Q: The target is an archaeal protein containing a type IV restriction endonuclease Mrr domain.

Target sequence: MDVLKFHNPNEFPYEAFVERRVSEHFQNAGYEVSTEIAFLDLHFKSAGKGGEWRIECKGETSSIGVDFNTGIGQILKRMDDENSNYALALPETQKFRRQTKQIPPAVRKKLKLYWIWVNEKGDIKIENP

Starting minibinder: NFLRIPPDLTLREAVQEMVRQIREHFAKLREKVGPEAAAFLDRLEDLSIAEDFREIAPKYANN

Predicted starting complex, target first:
């Protein structure tokens, strides 16, 4: 009898792990969760200082390229407020680091598009545009 | 290619117009194919946005 092998979706590098750690980071930093934008993974607001964050989270799947591209599409659809910070939150893997090279730094800067890296330990690094 | 984006827009404006045109295109597709394909078309729309963004963004990077 074969032992069934499961990926634990709550562990690194899966999306649930990424989303949980990013949510914990922003809430520990004093941001409030907002639900006013439907189907956005994470929406955080801080009155008058940290600003507003609109974040899509991605994790590893069978097709990293497709997942990265859908994440880009999802965040671009929400880029309707010049005062918001926009981010794609990703597990810190070589595969995802390669995918981010599709977006030139100058483009990221003009769009205020951040990468939020979540490593295996759950540490957060925010890569400014 | 159905995108018609004015060349003198800022990058943010060009992205917003690109998204608007793609959403309009996919709204027509949803009307034609019906609601059973909605999740599939939502995924294709996101991928279309990402692909076209990569094509157009360099053209507007210095605007």
């Amino acid at each position: 009898m074969d032992v069934l092998k499961f990926h634990n979706p709550n562990e690194f590098p899966y999306e649930a792990f990424v989303e949980r750690r990013v949510s914990e980071h922003f809430q520990n930093a004093g941001y409030e969760v907002s639900t006013e934008i439907a189907f956005l993974d994470l929406h955080f607001k801080s009155a008058g200082k940290g600003g507003e964050w609109r974040i899509e989270c991605k994790g590893e799947t069978s097709s990293i390229g497709v997942d990265f591209n859908t994440g880009i599409g999802q965040i671009l659809k929400r880029m309707d407020d010049e005062n918001s910070n926009y981010a794609l939150a990703l597990p810190e893997t070589q595969k995802f680091r390669r995918q981010t090279k599709q977006i030139p730094p100058a483009v990221r800067k003009k769009l205020k598009l951040y990468w939020i890296w979540v490593n295996e330990k759950g540490d957060i690094k925010i890569e400014n545009p | 290619n159905f995108l018609r984006i004015p060349p003198d827009l800022t990058l943010r404006e060009a992205v917003q117009e690109m998204v608007r045109q793609i959403r309009e295109h996919f709204a027509k597709l949803r009307e034609k194919v019906g609601p059973e394909a909605a999740a599939f078309l939502d995924r294709l729309e996101d991928l279309s946005i990402a692909e076209d963004f990569r094509e157009i963004a360099p053209k507007y990077a210095n605007n």

A: All structures and binding effects discussed here come from computed models of the complex, not from measurements.

Q: What happens in the first step, when the binder's Ala50 changes to Asn?

A: The variant is predicted to bind worse. Ala50, in the binder's second helix, rests against the target's Asn69 and Ile72. A larger, polar side chain may fit poorly there, though the variant's placement is too uncertain to tell.

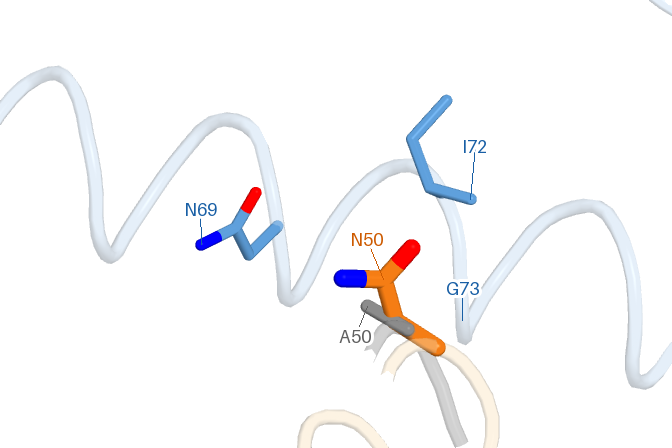
Ala50 to Asn, with the old side chain gray, the new one orange, and target residues Asn69, Ile72 and Gly73 blue. The close-ups each come from a single predicted structure, whose polar contacts are dashed; a bond that most other predictions lack is treated as absent in the text.

Q: And Phe53 to Tyr, on the same helix?

A: That change is predicted to be harmful. Phe53 lies against the target's Leu76, Ile103, Val107 and Leu111. Tyrosine's contacts are uncertain, but its hydroxyl would probably lack a partner on such a hydrophobic patch.

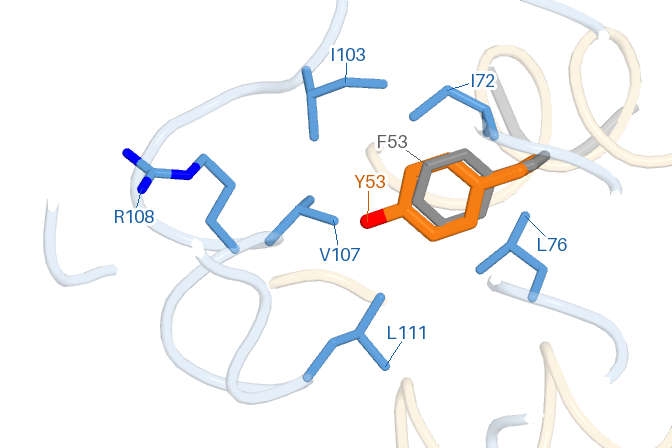
Phe53 to Tyr, overlaid on the earlier pose, with target residues including Leu76, Ile103, Val107 and Leu111.

Q: What about Leu11 to Phe, in the binder's first helix?

A: This is expected to be a much weaker binder. Leu11 nestles against the target's Val107, Lys110 and Leu111. The variant cannot be placed reliably; perhaps a rigid ring is too bulky there, despite being hydrophobic.

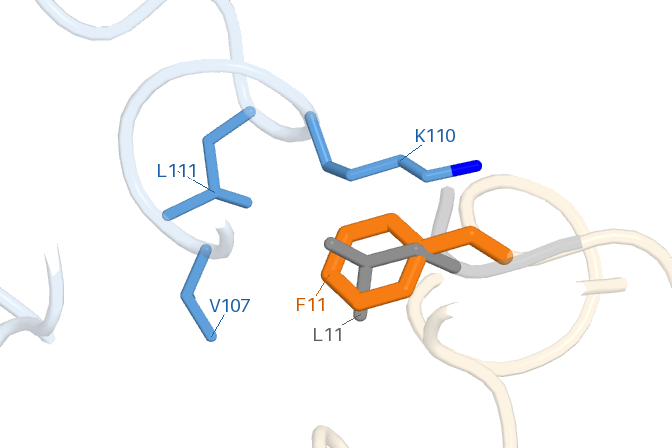
Leu11 to Phe beside target residues Val107, Lys110 and Leu111.

Q: How does Arg54 to Asn fare?

A: It is predicted to diminish binding sharply. From the second helix, Arg54 hydrogen-bonds to the target's Asn69 and Gln102 and leans on the latter. Asparagine may be too short to do the same, although its contacts are unresolved.

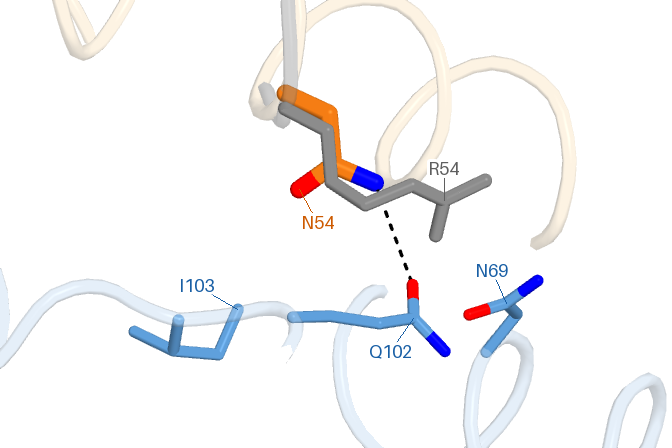
Arg54 to Asn with target residues Asn69, Gln102 and Ile103.

Q: What does Asp46 to Glu do?

A: The variant is predicted to bind far worse. Asp46, also in the second helix, touches the target's Thr70 and forms a salt bridge with its Lys77. Glutamate keeps the charge yet yields no dependable arrangement, suggesting that length matters too.

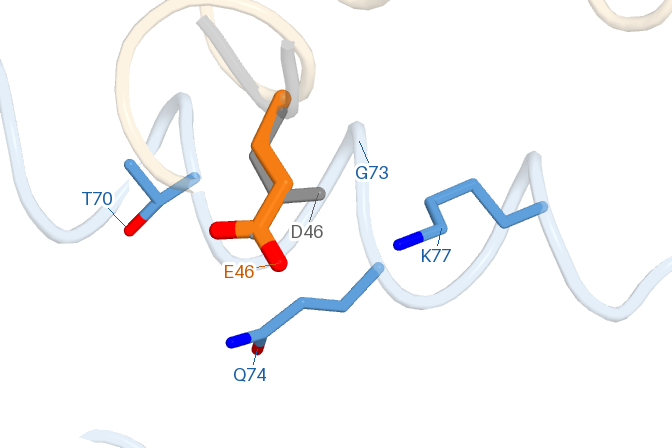
Asp46 to Glu with target residues Thr70, Gly73, Gln74 and Lys77.

Q: And Phe53 to Ile?

A: It is expected to give a weaker binder. The new contacts are unclear, but a smaller, branched side chain probably cannot cover the target's patch around Leu76 and Val107 as the ring does.

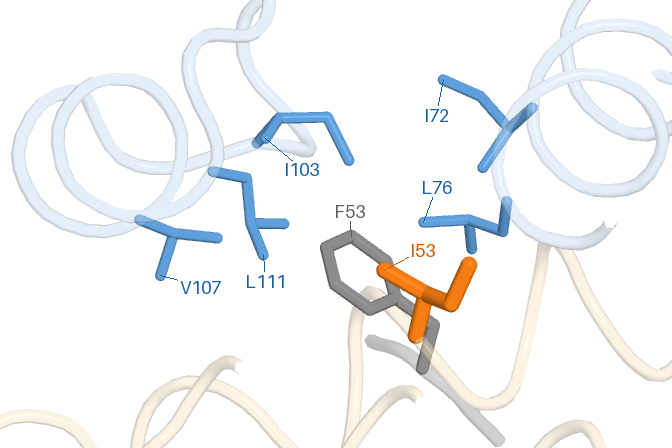
Phe53 to Ile, overlaid on the earlier pose, with target residues Ile72, Leu76, Ile103, Val107 and Leu111.

Q: What comes of Asp46 to Ser?

A: This step is predicted to be very harmful. The model leaves the binder's position in doubt, and neutral serine cannot replace the salt bridge to the target's Lys77, a plausible cause.

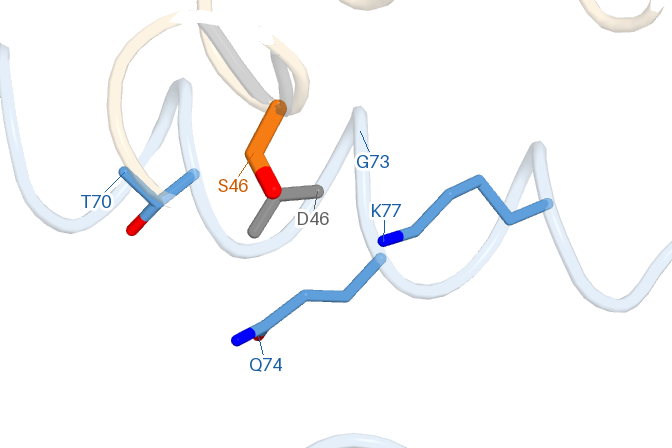
Asp46 to Ser, overlaid on the earlier pose, near target residues Thr70, Gly73, Gln74 and Lys77.

Q: And Asp46 to Tyr?

A: It is predicted to bind worse, again without a trustworthy placement. Together, these substitutions suggest that the site by the target's Thr70 and Lys77 prefers a short acid. The contacts do not explain why tyrosine costs less than glutamate or serine.

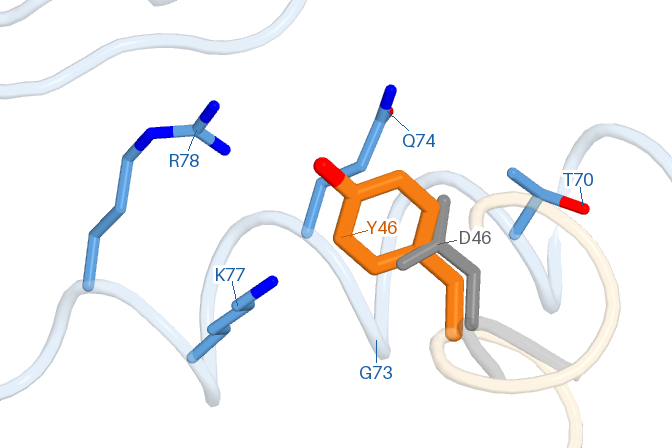
Asp46 to Tyr with target residues Thr70, Gly73, Gln74, Lys77 and Arg78.

Q: What about Arg23 to Glu, in the first helix?

A: The change is predicted to diminish binding, so the starting sequence remains the working design. Arg23 sits near the target's Lys77, a like charge, so an acid might seem a natural partner. But the variant has no reliable placement, and the contacts leave the result unexplained.

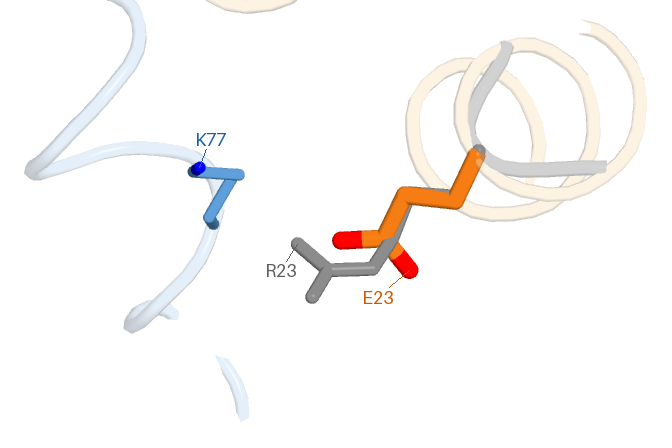
Arg23 to Glu, overlaid on the earlier pose, near the target's Lys77.

Q: How does Arg12 to Phe fare?

A: It is predicted to boost binding greatly, and it enters the working design. Arg12, in the first helix, touches the target's Glu82 and Leu111 and hydrogen-bonds to the latter's backbone. Phenylalanine gives up that bond, keeps both neighbours and spreads along the target's loop over Met79, Asp80 and Asp81.

Elsewhere, the binder's Val15 gains contact with the target's Leu111, while the binder's Gln16 loses a hydrogen bond to the backbone of the target's Met79. Broader packing apparently outweighs the lost bonds.

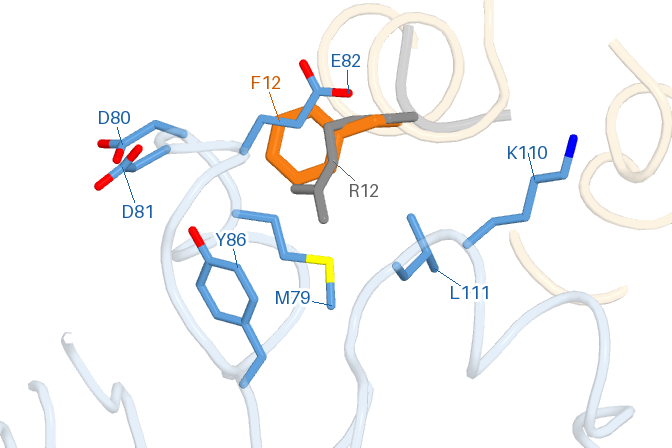
Arg12 to Phe with target residues including Met79, Asp80, Asp81, Glu82 and Leu111.

Q: What if Phe12 then changes to Ala?

A: That is expected to be a far weaker binder, so Phe12 stays. Alanine keeps no consistent contact with the target, and the binder sits differently. This suggests that the ring anchors it against the loop.

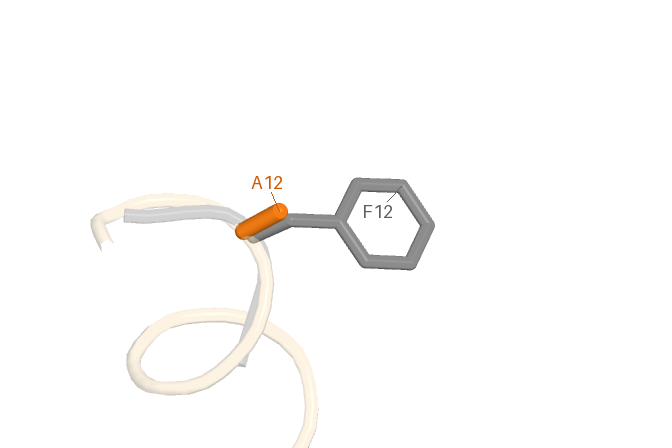
Phe12 to Ala, with the old binder overlaid on the new pose and no target residue near enough to draw.

Q: And Arg43 to Glu, in the second helix?

A: This is predicted to be helpful and is carried forward. Both side chains only graze the target's Val66 and Thr70, so direct contacts do not account for the gain. A longer-range charge effect is one possibility.

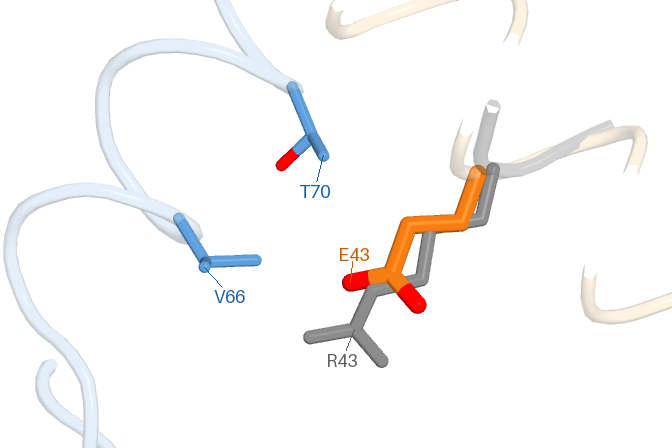
Arg43 to Glu near target residues Val66 and Thr70.

Q: What does Arg54 to Phe do?

A: The variant is predicted to bind better and becomes the working design. The hydrogen bonds to the target's Asn69 and Gln102 disappear, but the ring lies against both and reaches the target's Phe68, Ile72 and Ile103. The binder's Leu47 also picks up the target's Val66, and its Phe53 the target's Ile72. Given the asparagine result, this site seems to reward size and hydrophobic surface more than polarity.

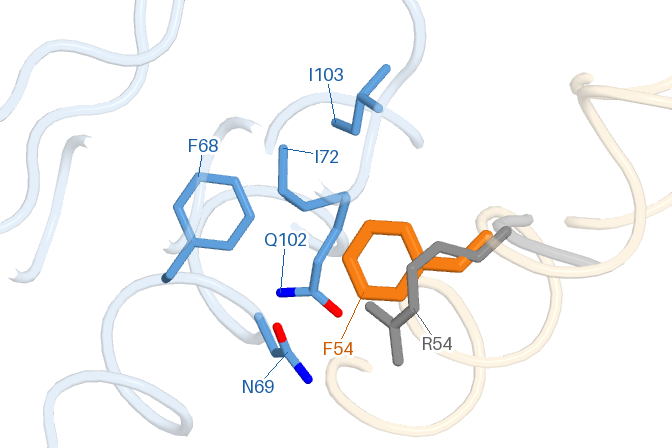
Arg54 to Phe among target residues Phe68, Asn69, Ile72, Gln102 and Ile103.

Q: What about Ala50 to Tyr?

A: It is predicted to be very harmful and is dropped. Tyrosine keeps alanine's contacts with the target's Asn69 and Ile72 and adds hydrogen bonds to Asn69 and Gln102. However, the binder's Val15, Val19 and Leu47 lose the target's Leu111, Leu76 and Val66, respectively. Bulk here may prop the surfaces apart, which would also fit the result for asparagine at this position.

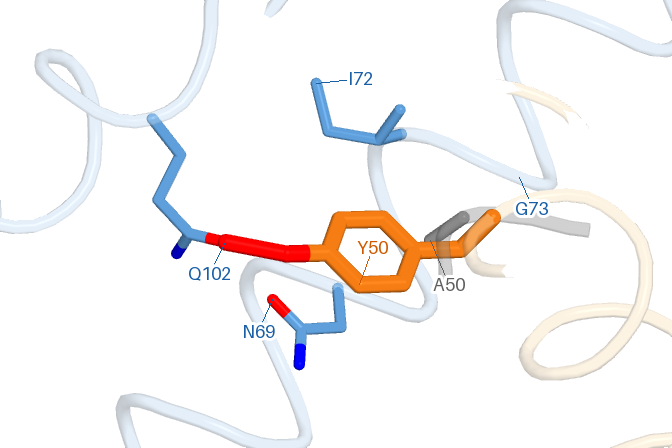
Ala50 to Tyr with target residues Asn69, Ile72, Gly73 and Gln102.

Q: How does Leu47 to Pro turn out?

A: It is predicted to be harmless but no real help, so the working design keeps leucine. Leu47, in the second helix, meets the target's Val66, Asn69 and Thr70, whereas proline meets only Thr70. The binder's Asp46 gains the target's Gly73, and its Phe54 loses the target's Ile72. Proline often strains helices, so the tolerance is notable and hints that leucine's extra contacts contribute little.

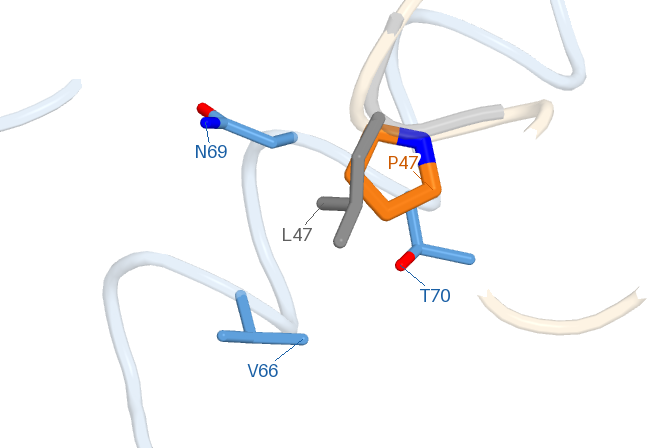
Leu47 to Pro beside target residues Val66, Asn69 and Thr70.

Q: And Val15 to Met?

A: The variant is predicted to bind much worse and is set aside. Val15, in the first helix, touches the target's Leu76 and Leu111, while methionine keeps only Leu111. The longer chain probably fits less snugly, and a new salt bridge from the binder's Glu45 to the target's Lys77 apparently cannot compensate.

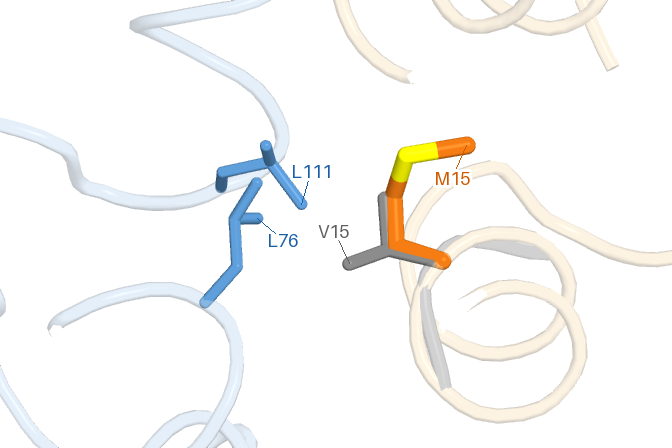
Val15 to Met with target residues Leu76 and Leu111.

Q: Which design comes out best overall?

A: The one combining Arg12 to Phe, Arg43 to Glu and Arg54 to Phe. It is expected to be a far stronger binder than the start, and its interface is modelled with confidence.

Final sequence: NFLRIPPDLTLFEAVQEMVRQIREHFAKLREKVGPEAAAFLDELEDLSIAEDFFEIAPKYANN

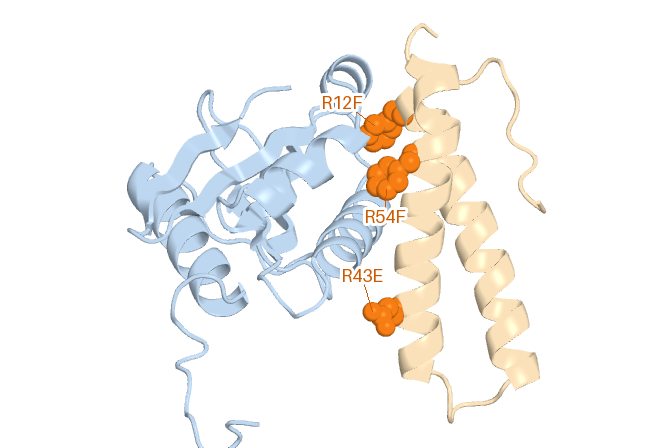
The final complex, with the target pale blue, the binder pale orange, and the changed side chains Phe12, Glu43 and Phe54 as orange spheres.

Q: What does this target want from a binder?

A: The predictions favor broad hydrophobic coverage from both helices. On the first, Phe12 lines the target's loop from Met79 to Glu82, while aliphatic Leu11, Val15 and Val19 cover the target's surface around Leu76, Val107 and Leu111. On the second, Phe53 and Phe54 share the target's Ile72 and Ile103, Ala50 stays small, and Asp46 offers a short acid to the target's Lys77. At the edge, binder position 43 does better with glutamate than arginine.

The predictions argue against enlarging the binder's Leu11, Val15 or Ala50, shrinking positions 12 or 54, replacing Asp46 or Phe53, or reversing the charge of Arg23. Where packing and extra polar bonds compete on this surface, they favor the packing.